The target is excinuclease ABC subunit B from Paracoccaceae, possibly a single domain of it.

Target sequence: MSRIAPIALVCVGFLTACGTPQERCIARSTNELRAVSSLLEDVDGNLARGYGWETYEVDRSRYGFCGYRTHRKKNGDLVRHPVSCWKDYTETRNRRVAIDPVVEARKRDGLIKKQAQLAAQSRVNIAACRRAYPQTPAP

Starting nanobody, numbered sequentially along the chain: EVQLVESGGGLVQAGGSLGLSCSASGLLFSYYSMGWYRQAPGKQREFVARIRDDGRTRYADTVKGRFTISRDNAKNTVYLQMNSLKPEDTAVYYCSSVAGSSRTYWGQGTLVTVSS

Computed backbone of the complex, before any changes:
């Protein structure tokens, strides 16, 4: 009786993979608003600091474990020895980048306007998602 | 949804030229840094070129003087003009976009083959 949950496996699957159909609809229809909000946070930070950030990649090498070398003894036994080597990798770093405060403030003003527009549109889109994909069981 | 679609790849002889383009949708293009990366068979993806929202550019040393990145914000498009192509430029070329601390978006890639 208490274990009859025909939806439990399906709900776990949706939550684990990408959520319910309603949640996916809402996430998709609010993606641009979240992106604009992230851009605005970045621009506000640049204005507060007086500089921005730029990521870049640096080629690096590190010396470390690279597996084993195997050789055969004269009695036939295999012996494994750890081997170290230089491995190339790419490291992501940040550096300061100059900003023009006047240009950056204009970006902020444009992003504020776009955010307000998208917030209004998102309210409409969320309501549509809830109508199209109700989460509560239907009668 | 953000989509980046590369085009312009193909077969070209060494010493030749090829122009790539990447059309972006689903983002405020003029606020993003756009870039090109490439991946040759059996190698890691490597940086090629980047153009910032303010127009400043950066190139990998291996392509400086031969490749030019540009953007057209009215068309939501970034370009890579590749001149003096060498066989070692053979790779799948990927478009990328990023702004500040945002996630990086990637295209599906376009194949460029440079024959001797």
């Amino acid at each position: 009786m208490s274990r009859i949950a025909p939806i439990a496996l399906v709900c776990v699957g949706f939550l684990t993979a990408c959520g319910t159909p309603q949640e996916r609809c809402i996430a998709r229809s609010t993606n641009e608003l979240r992106a604009v909000s992230s851009l605005l946070e970045d621009v506000d930070g640049n204005l507060a600091r007086g500089y921005g950030w730029e990521t870049y990649e640096v080629d690096r090498s590190r010396y470390g474990f690279c597996g084993y070398r195997t050789h055969r003894k004269k009695n036939g036994d295999l012996v494994r020895h750890p081997v170290s080597c230089w491995k190339d990798y790419t490291e992501t770093r940040n550096r300061r980048v100059a900003i023009d405060p006047v240009v950056e403030a204009r970006k902020r003003d444009g992003l504020i306007k776009k955010q307000a527009q998208l917030a209004a549109q998102s309210r409409v889109n969320i309501a549509a998602c809830r109508r199209a994909y109700p989460q509560t069981p239907a009668p | 949804e953000v989509q980046l679609v590369e085009s312009g790849g193909g077969l070209v002889q060494a010493g030749g030229s090829l122009g790539l383009s990447c059309s972006a949708s689903g983002l405020l293009f003029s606020y993003y840094s756009m870039g090109w990366y490439r991946q040759a068979p059996g190698k890691q993806r490597e940086f090629v070129a980047r153009i910032r929202d303010d127009g400043r550019t950066r190139y990998a040393d291996t392509v400086k003087g031969r490749f030019t990145i540009s953007r057209d914000n009215a068309k939501n498009t970034v370009y890579l003009q590749m001149n003096s192509l060498k066989p070692e430029d053979t790779a799948v070329y990927y478009c990328s976009s990023v702004a500040g601390s945002s996630r990086t978006y990637w295209g599906q890639g376009t194949l460029v083959t440079v024959s001797s």

All structures here are computed rather than measured, as is every verdict on whether a mutation helps, harms or preserves binding.

Problem: How does the starting nanobody respond to Tyr31Leu+Tyr32Arg+Gly100Pro?

Solution: The variant is expected to be a much weaker binder, with no reliable placement on the target. In CDR1, Tyr31 originally rests against target Leu39, Lys107 and Leu111, and Tyr32 against Leu39. Removing both rings may strip this largely nonpolar patch of cover, while proline restricts CDR3.

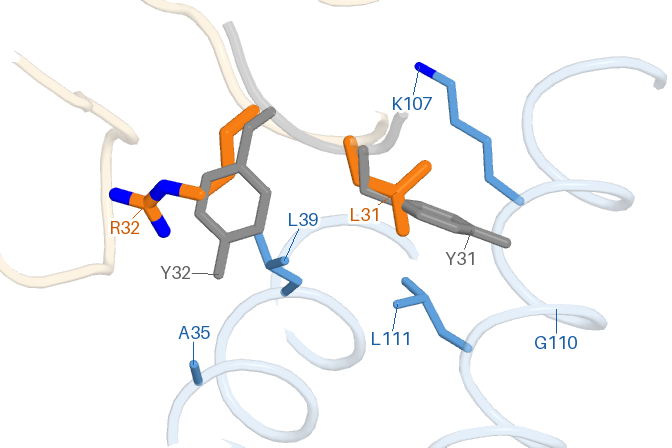
Tyr31Leu+Tyr32Arg near target Leu39, Lys107 and Leu111, with old side chains gray, new ones orange and target residues blue. Dashes in these pictures mark polar contacts in a single prediction; the text follows the consensus of the predictions, so the two can differ.

Problem: What does Tyr31Glu+Tyr32Trp+Arg50Thr do to the starting design?

Solution: It comes out far behind in the prediction and finds no convincing binding mode. Threonine removes a positive CDR2 charge near target Arg95, but glutamate brings a charge to the leucines that Tyr31 covered, a plausible cost.

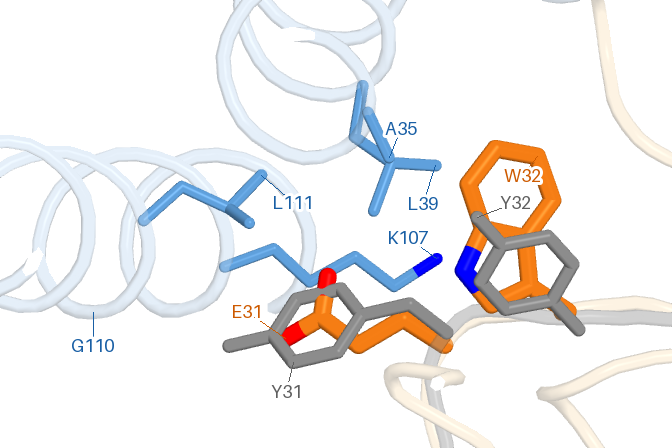
Tyr31Glu+Tyr32Trp, overlaid on the earlier pose, near target Leu39 and Leu111.

Problem: How does Tyr31Ser+Arg50Lys+Arg52Lys fare?

Solution: Predicted binding is much weaker, and the placement is uncertain. Serine is too small to replace Tyr31's packing. Lysine keeps the CDR2 charges but may not reproduce Arg52's salt bridge to target Glu54 or its contact with Val97.

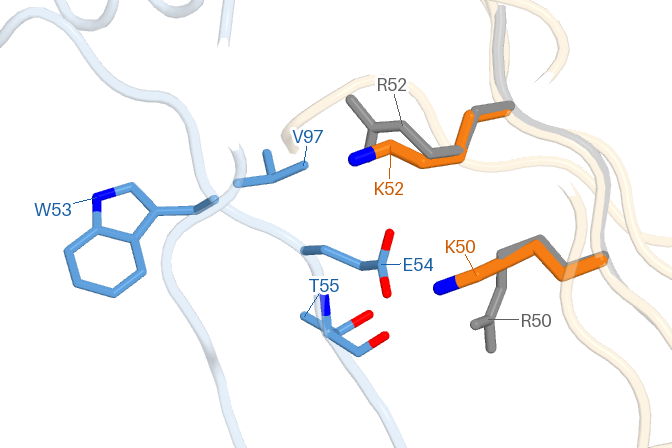
Arg50Lys+Arg52Lys, overlaid on the earlier pose, near target Glu54 and Val97.

Problem: What follows from Tyr31Leu+Arg50His+Gly100Lys?

Solution: This variant falls far behind in the prediction, without a dependable pose. Histidine should ease repulsion from target Arg95, and lysine adds a positive charge near target Asp42, yet neither evidently offsets the combined disruption, which includes losing Tyr31's ring.

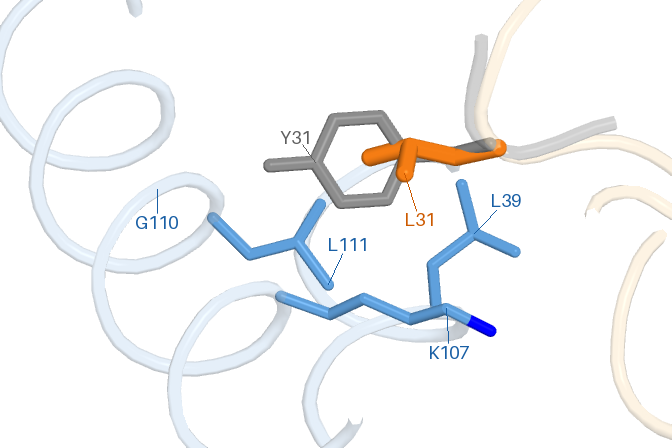
Tyr31Leu beside target Leu39, Lys107 and Leu111.

Problem: What is the effect of Arg58Gln+Gly100His+Ser102Thr?

Solution: Predicted binding is about unchanged, and the starting design stays. Gln58 trades a salt bridge to target Glu54 and repulsion from Arg95 for contact with Tyr56 and a hydrogen bond to Glu57's backbone. In CDR3, His100 meets target Trp53 and Asp42, and Thr102 lies against Ser38 and Leu39. Gains and losses seem to cancel.

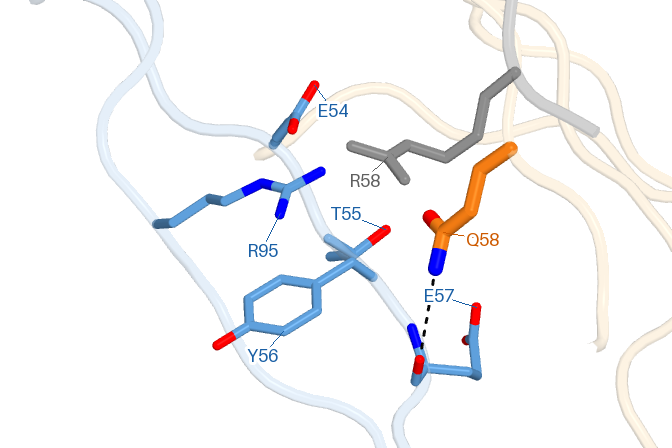
Arg58Gln near target Glu54, Tyr56, Glu57 and Arg95.

Problem: How does Tyr31Leu+Ala99Leu compare with the best design so far?

Solution: A much weaker binder is expected, with no trustworthy pose. Ala99 in CDR3 only grazes target Leu39, so leucine could offer more nonpolar surface there, but the pair apparently cannot replace Tyr31's broad contact.

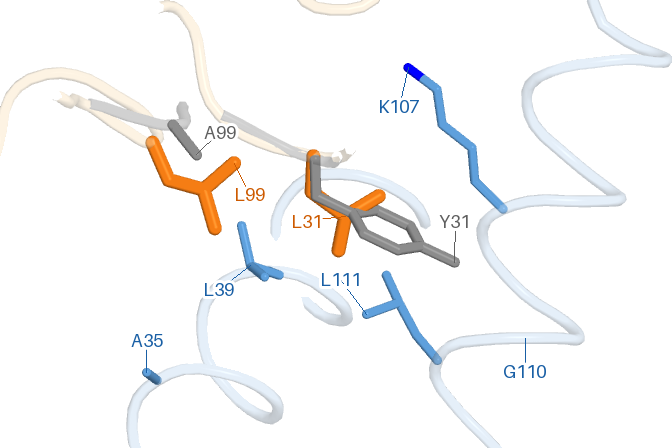
Tyr31Leu+Ala99Leu, overlaid on the earlier pose, near target Ala35, Leu39 and Leu111.

Problem: What about the CDR1 pair Leu28Thr+Tyr31Leu?

Solution: The variant comes out behind in the prediction. The binder shifts, and Leu31 touches target Leu39 and Leu111 but misses Lys107. Polar Thr28 hydrogen-bonds to target Glu32 and still meets Lys114, but gives up Val36. The new bonds seem poor compensation for lost packing.

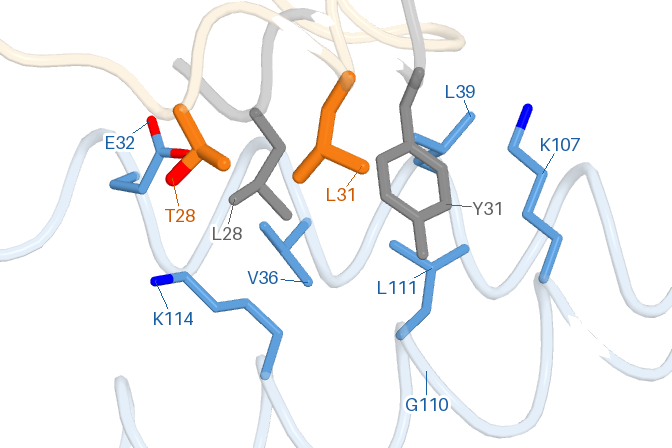
Leu28Thr+Tyr31Leu near target Glu32, Val36, Leu39 and Lys107.

Problem: What happens with Tyr31Phe+Arg56Met?

Solution: Binding is predicted to weaken sharply, leaving no credible pose. Phenylalanine keeps the ring but lacks the hydroxyl, and methionine's side chain cannot supply Arg56's hydrogen bond from CDR2 to the backbone of target Ala98. Either loss could matter.

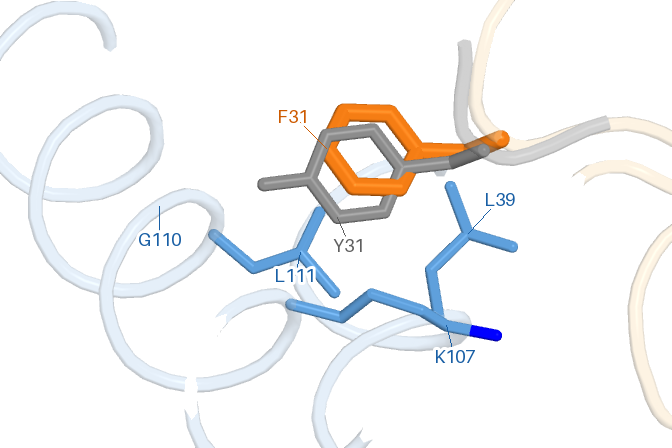
Tyr31Phe beside target Leu39, Lys107 and Leu111.

Problem: How does Tyr32Val+Arg50Thr perform?

Solution: It trails by a wide margin in the prediction and cannot be placed reliably. Tyr32 touched target Leu39, and Arg50 sat near the like-charged target Arg95. These modest contacts do not explain so large a drop.

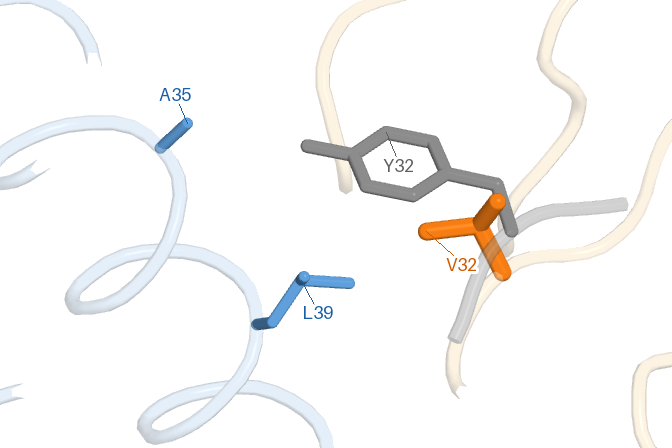
Tyr32Val near target Ala35 and Leu39.

Problem: What comes of Tyr31Leu+Arg58Tyr+Gly100Asp?

Solution: The variant is expected to be a far weaker binder, its position unresolved. It removes both Tyr31's ring and the charge with which Arg58 pairs with target Glu54. Aspartate may also be repelled by target Asp42.

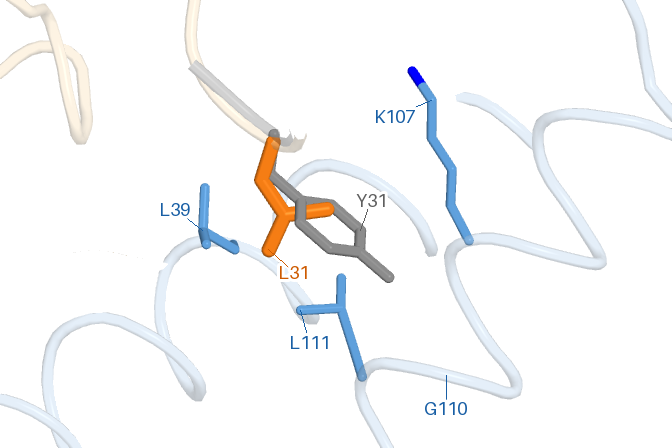
Tyr31Leu, overlaid on the earlier pose, near target Leu39, Lys107 and Leu111.

Problem: Where does Asp53Gly+Arg56Tyr+Gly100Arg stand?

Solution: It comes out behind in the prediction, in a shifted pose. CDR2 loses Asp53's salt bridge to target Lys107 and Arg56's bond to Ala98, with Tyr56 lying against Glu54 instead. Arg100 reaches target Asp42 and Trp53 but approaches Arg49, whose positive charge probably adds a penalty.

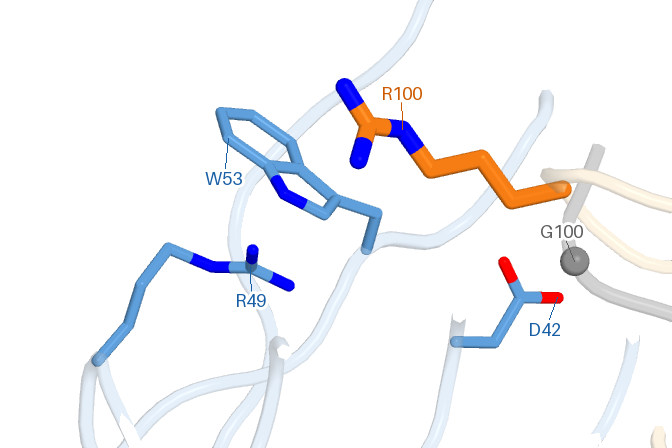
Gly100Arg near target Asp42, Arg49 and Trp53.

Problem: What does Leu28Thr+Arg58Tyr change?

Solution: The prediction is for a weaker binder, so the starting design remains the best so far. Thr28 hydrogen-bonds to target Glu32 but leaves Val36 and Lys114, while Tyr58 only brushes Glu54. Both variants with Thr28 lose the Val36 contact, suggesting that a nonpolar side chain suits this spot.

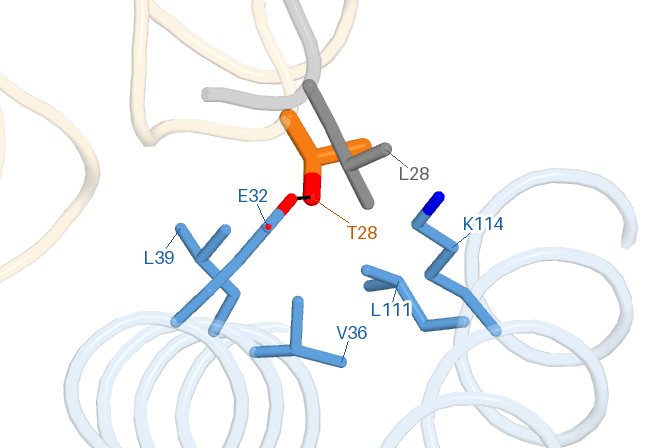
Leu28Thr near target Glu32, Val36 and Lys114.

Problem: How is Tyr31Val+Arg56Ser+Ser101Arg judged?

Solution: Much weaker binding is predicted, and no clear pose emerges. Valine is probably too short to span Tyr31's patch, and serine to reach the backbone of target Ala98. Placing arginine near target Asp42 does not rescue the combination.

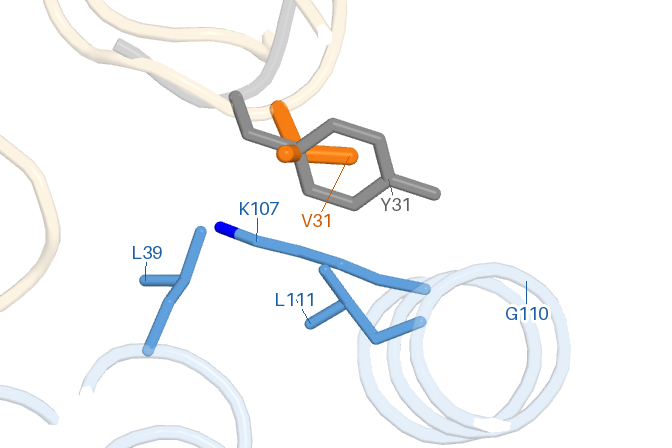
Tyr31Val beside target Leu39, Lys107 and Leu111.

Problem: What results from Tyr32Ser+Ser102Asn?

Solution: This variant is expected to be a stronger binder and becomes the best design so far. Ser32 lets go of target Leu39, so that ring is dispensable here. Asn102 rests on target Ala35 and hydrogen-bonds to its backbone, while neighbouring Ser101 gains bonds to target Ser38 and Asp42. A better seated CDR3 may explain the gain, though neither mutation was tried alone.

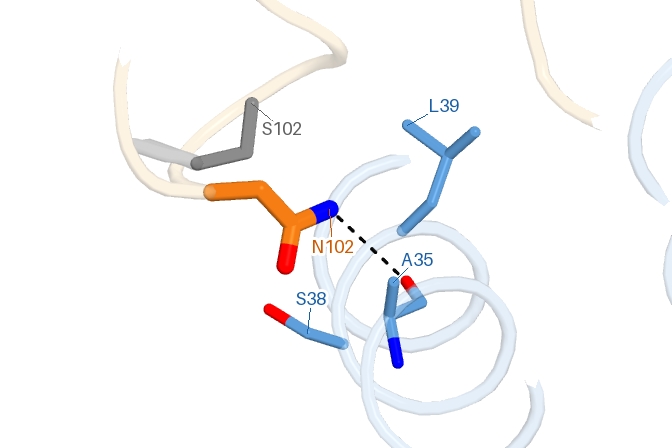
Ser102Asn near target Ala35, Ser38 and Leu39.

Problem: Starting from that design, what does Gly100Met+Asn102His do?

Solution: It lands far behind in the prediction, lacking a settled pose, and is dropped. Histidine may not reproduce Asn102's bond to target Ala35, and methionine adds bulk where glycine skimmed target Leu39 and Asp42. Either could unseat CDR3.

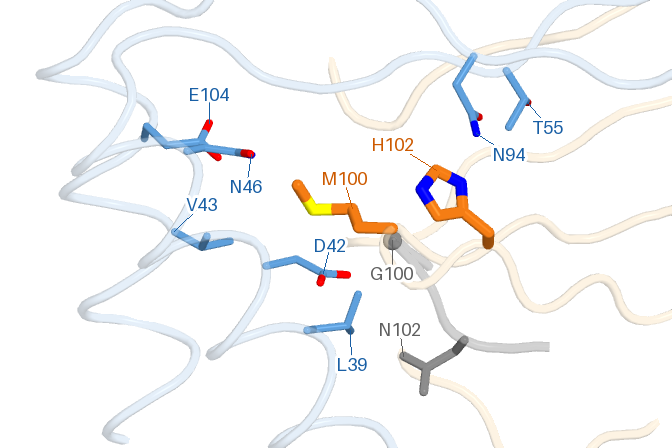
Gly100Met+Asn102His near target Leu39, Asp42 and Val43.

Problem: How does Leu27Arg+Arg50Val+Ala99Leu compare with the best design so far?

Solution: It comes out ahead in the prediction and is carried forward. Arg27 gives a previously idle CDR1 position a salt bridge to target Glu32, and Leu99 packs against target Leu39. Val50 gives up a hydrogen bond to the backbone of target Thr55. As the binder shifts, framework Gln44 reaches target Asp59, while Arg52 loses its salt bridge to Glu54. The new charge pair and nonpolar contact plausibly outweigh the losses, but the credit cannot be divided.

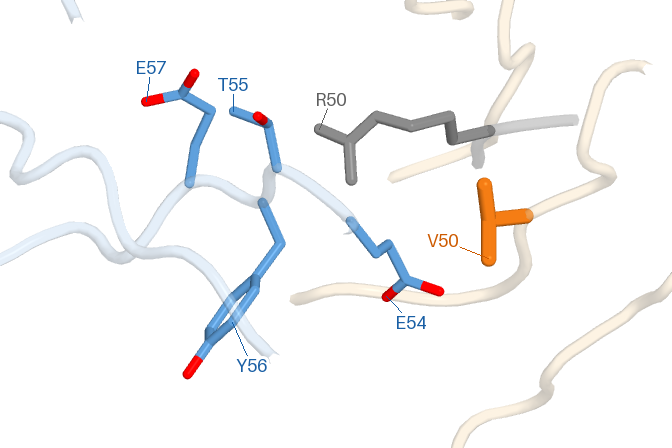
Arg50Val near target Glu54, Thr55, Tyr56 and Glu57.

Problem: What does Asp53Tyr+Arg58Val+Arg103Leu do to this design?

Solution: The variant is expected to be a much weaker binder, with no secure placement, and is set aside. Arg103 had no stable contact, but Asp53 and Arg58 formed salt bridges to target Lys107 and Glu54. Losing both is the likeliest cause.

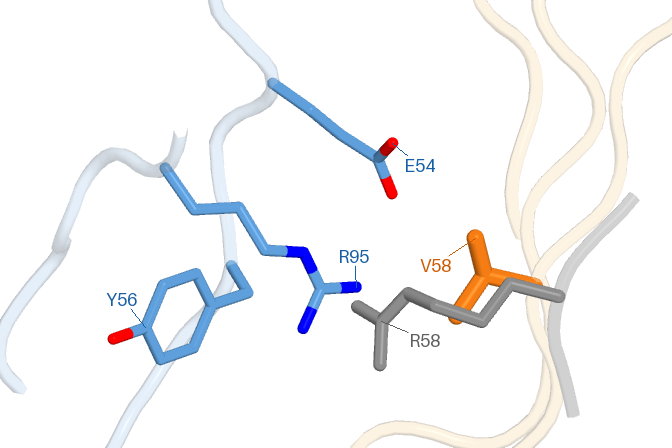
Arg58Val near target Glu54, Tyr56 and Arg95.

Problem: What is the outcome of Arg58Tyr+Ser101Asp?

Solution: It finishes far behind in the prediction, without a believable pose, and is not kept. Tyrosine cannot form Arg58's salt bridge to target Glu54. Aspartate replaces a serine that hydrogen-bonded to target Asp42, probably turning attraction into repulsion.

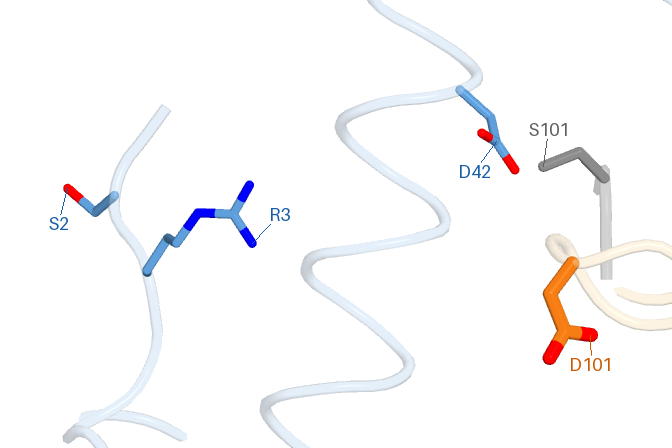
Ser101Asp with target Ser2, Arg3 and Asp42.

The best design overall carries Leu27Arg+Tyr32Ser+Arg50Val+Ala99Leu+Ser102Asn. It is expected to be a much stronger binder than the start, and its interface is modelled with confidence.

Final sequence: EVQLVESGGGLVQAGGSLGLSCSASGRLFSYSSMGWYRQAPGKQREFVAVIRDDGRTRYADTVKGRFTISRDNAKNTVYLQMNSLKPEDTAVYYCSSVLGSNRTYWGQGTLVTVSS

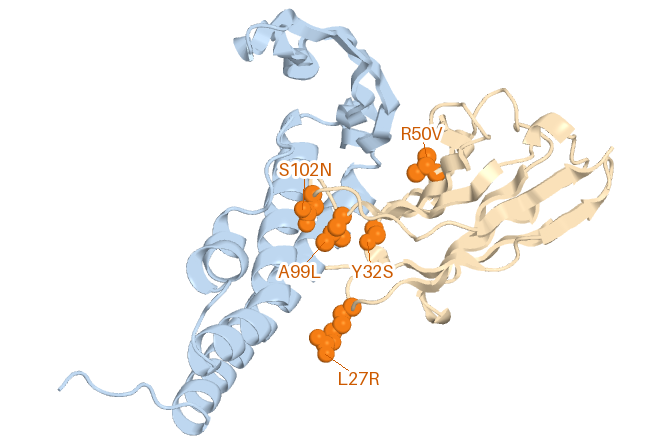
The final complex, with the target pale blue, the binder pale orange and the mutated side chains as orange spheres.

On the target's helices, the predictions favor nonpolar packing: binder Tyr31 across Leu39, Lys107 and Leu111, binder Leu28 against Val36 and Lys114, and binder Leu99 against Leu39. Around this patch they favor complementary charges, with binder Arg27, Asp53 and Arg58 facing target Glu32, Lys107 and Glu54. Small, polar Ser101 suits target Asp42, and binder Arg52 and Arg56 supply hydrogen bonds to the backbone of target Ala98. Along the target's strand, Glu57 meets binder Tyr37, Thr104 and Trp106, and Asp59 meets binder Gln44 and Arg45.

The predictions discourage replacing binder Tyr31, since every variant that did so fell behind, although always alongside other mutations. They also argue against threonine at binder position 28, acidic side chains near target Asp42, and giving up both CDR2 salt bridges together.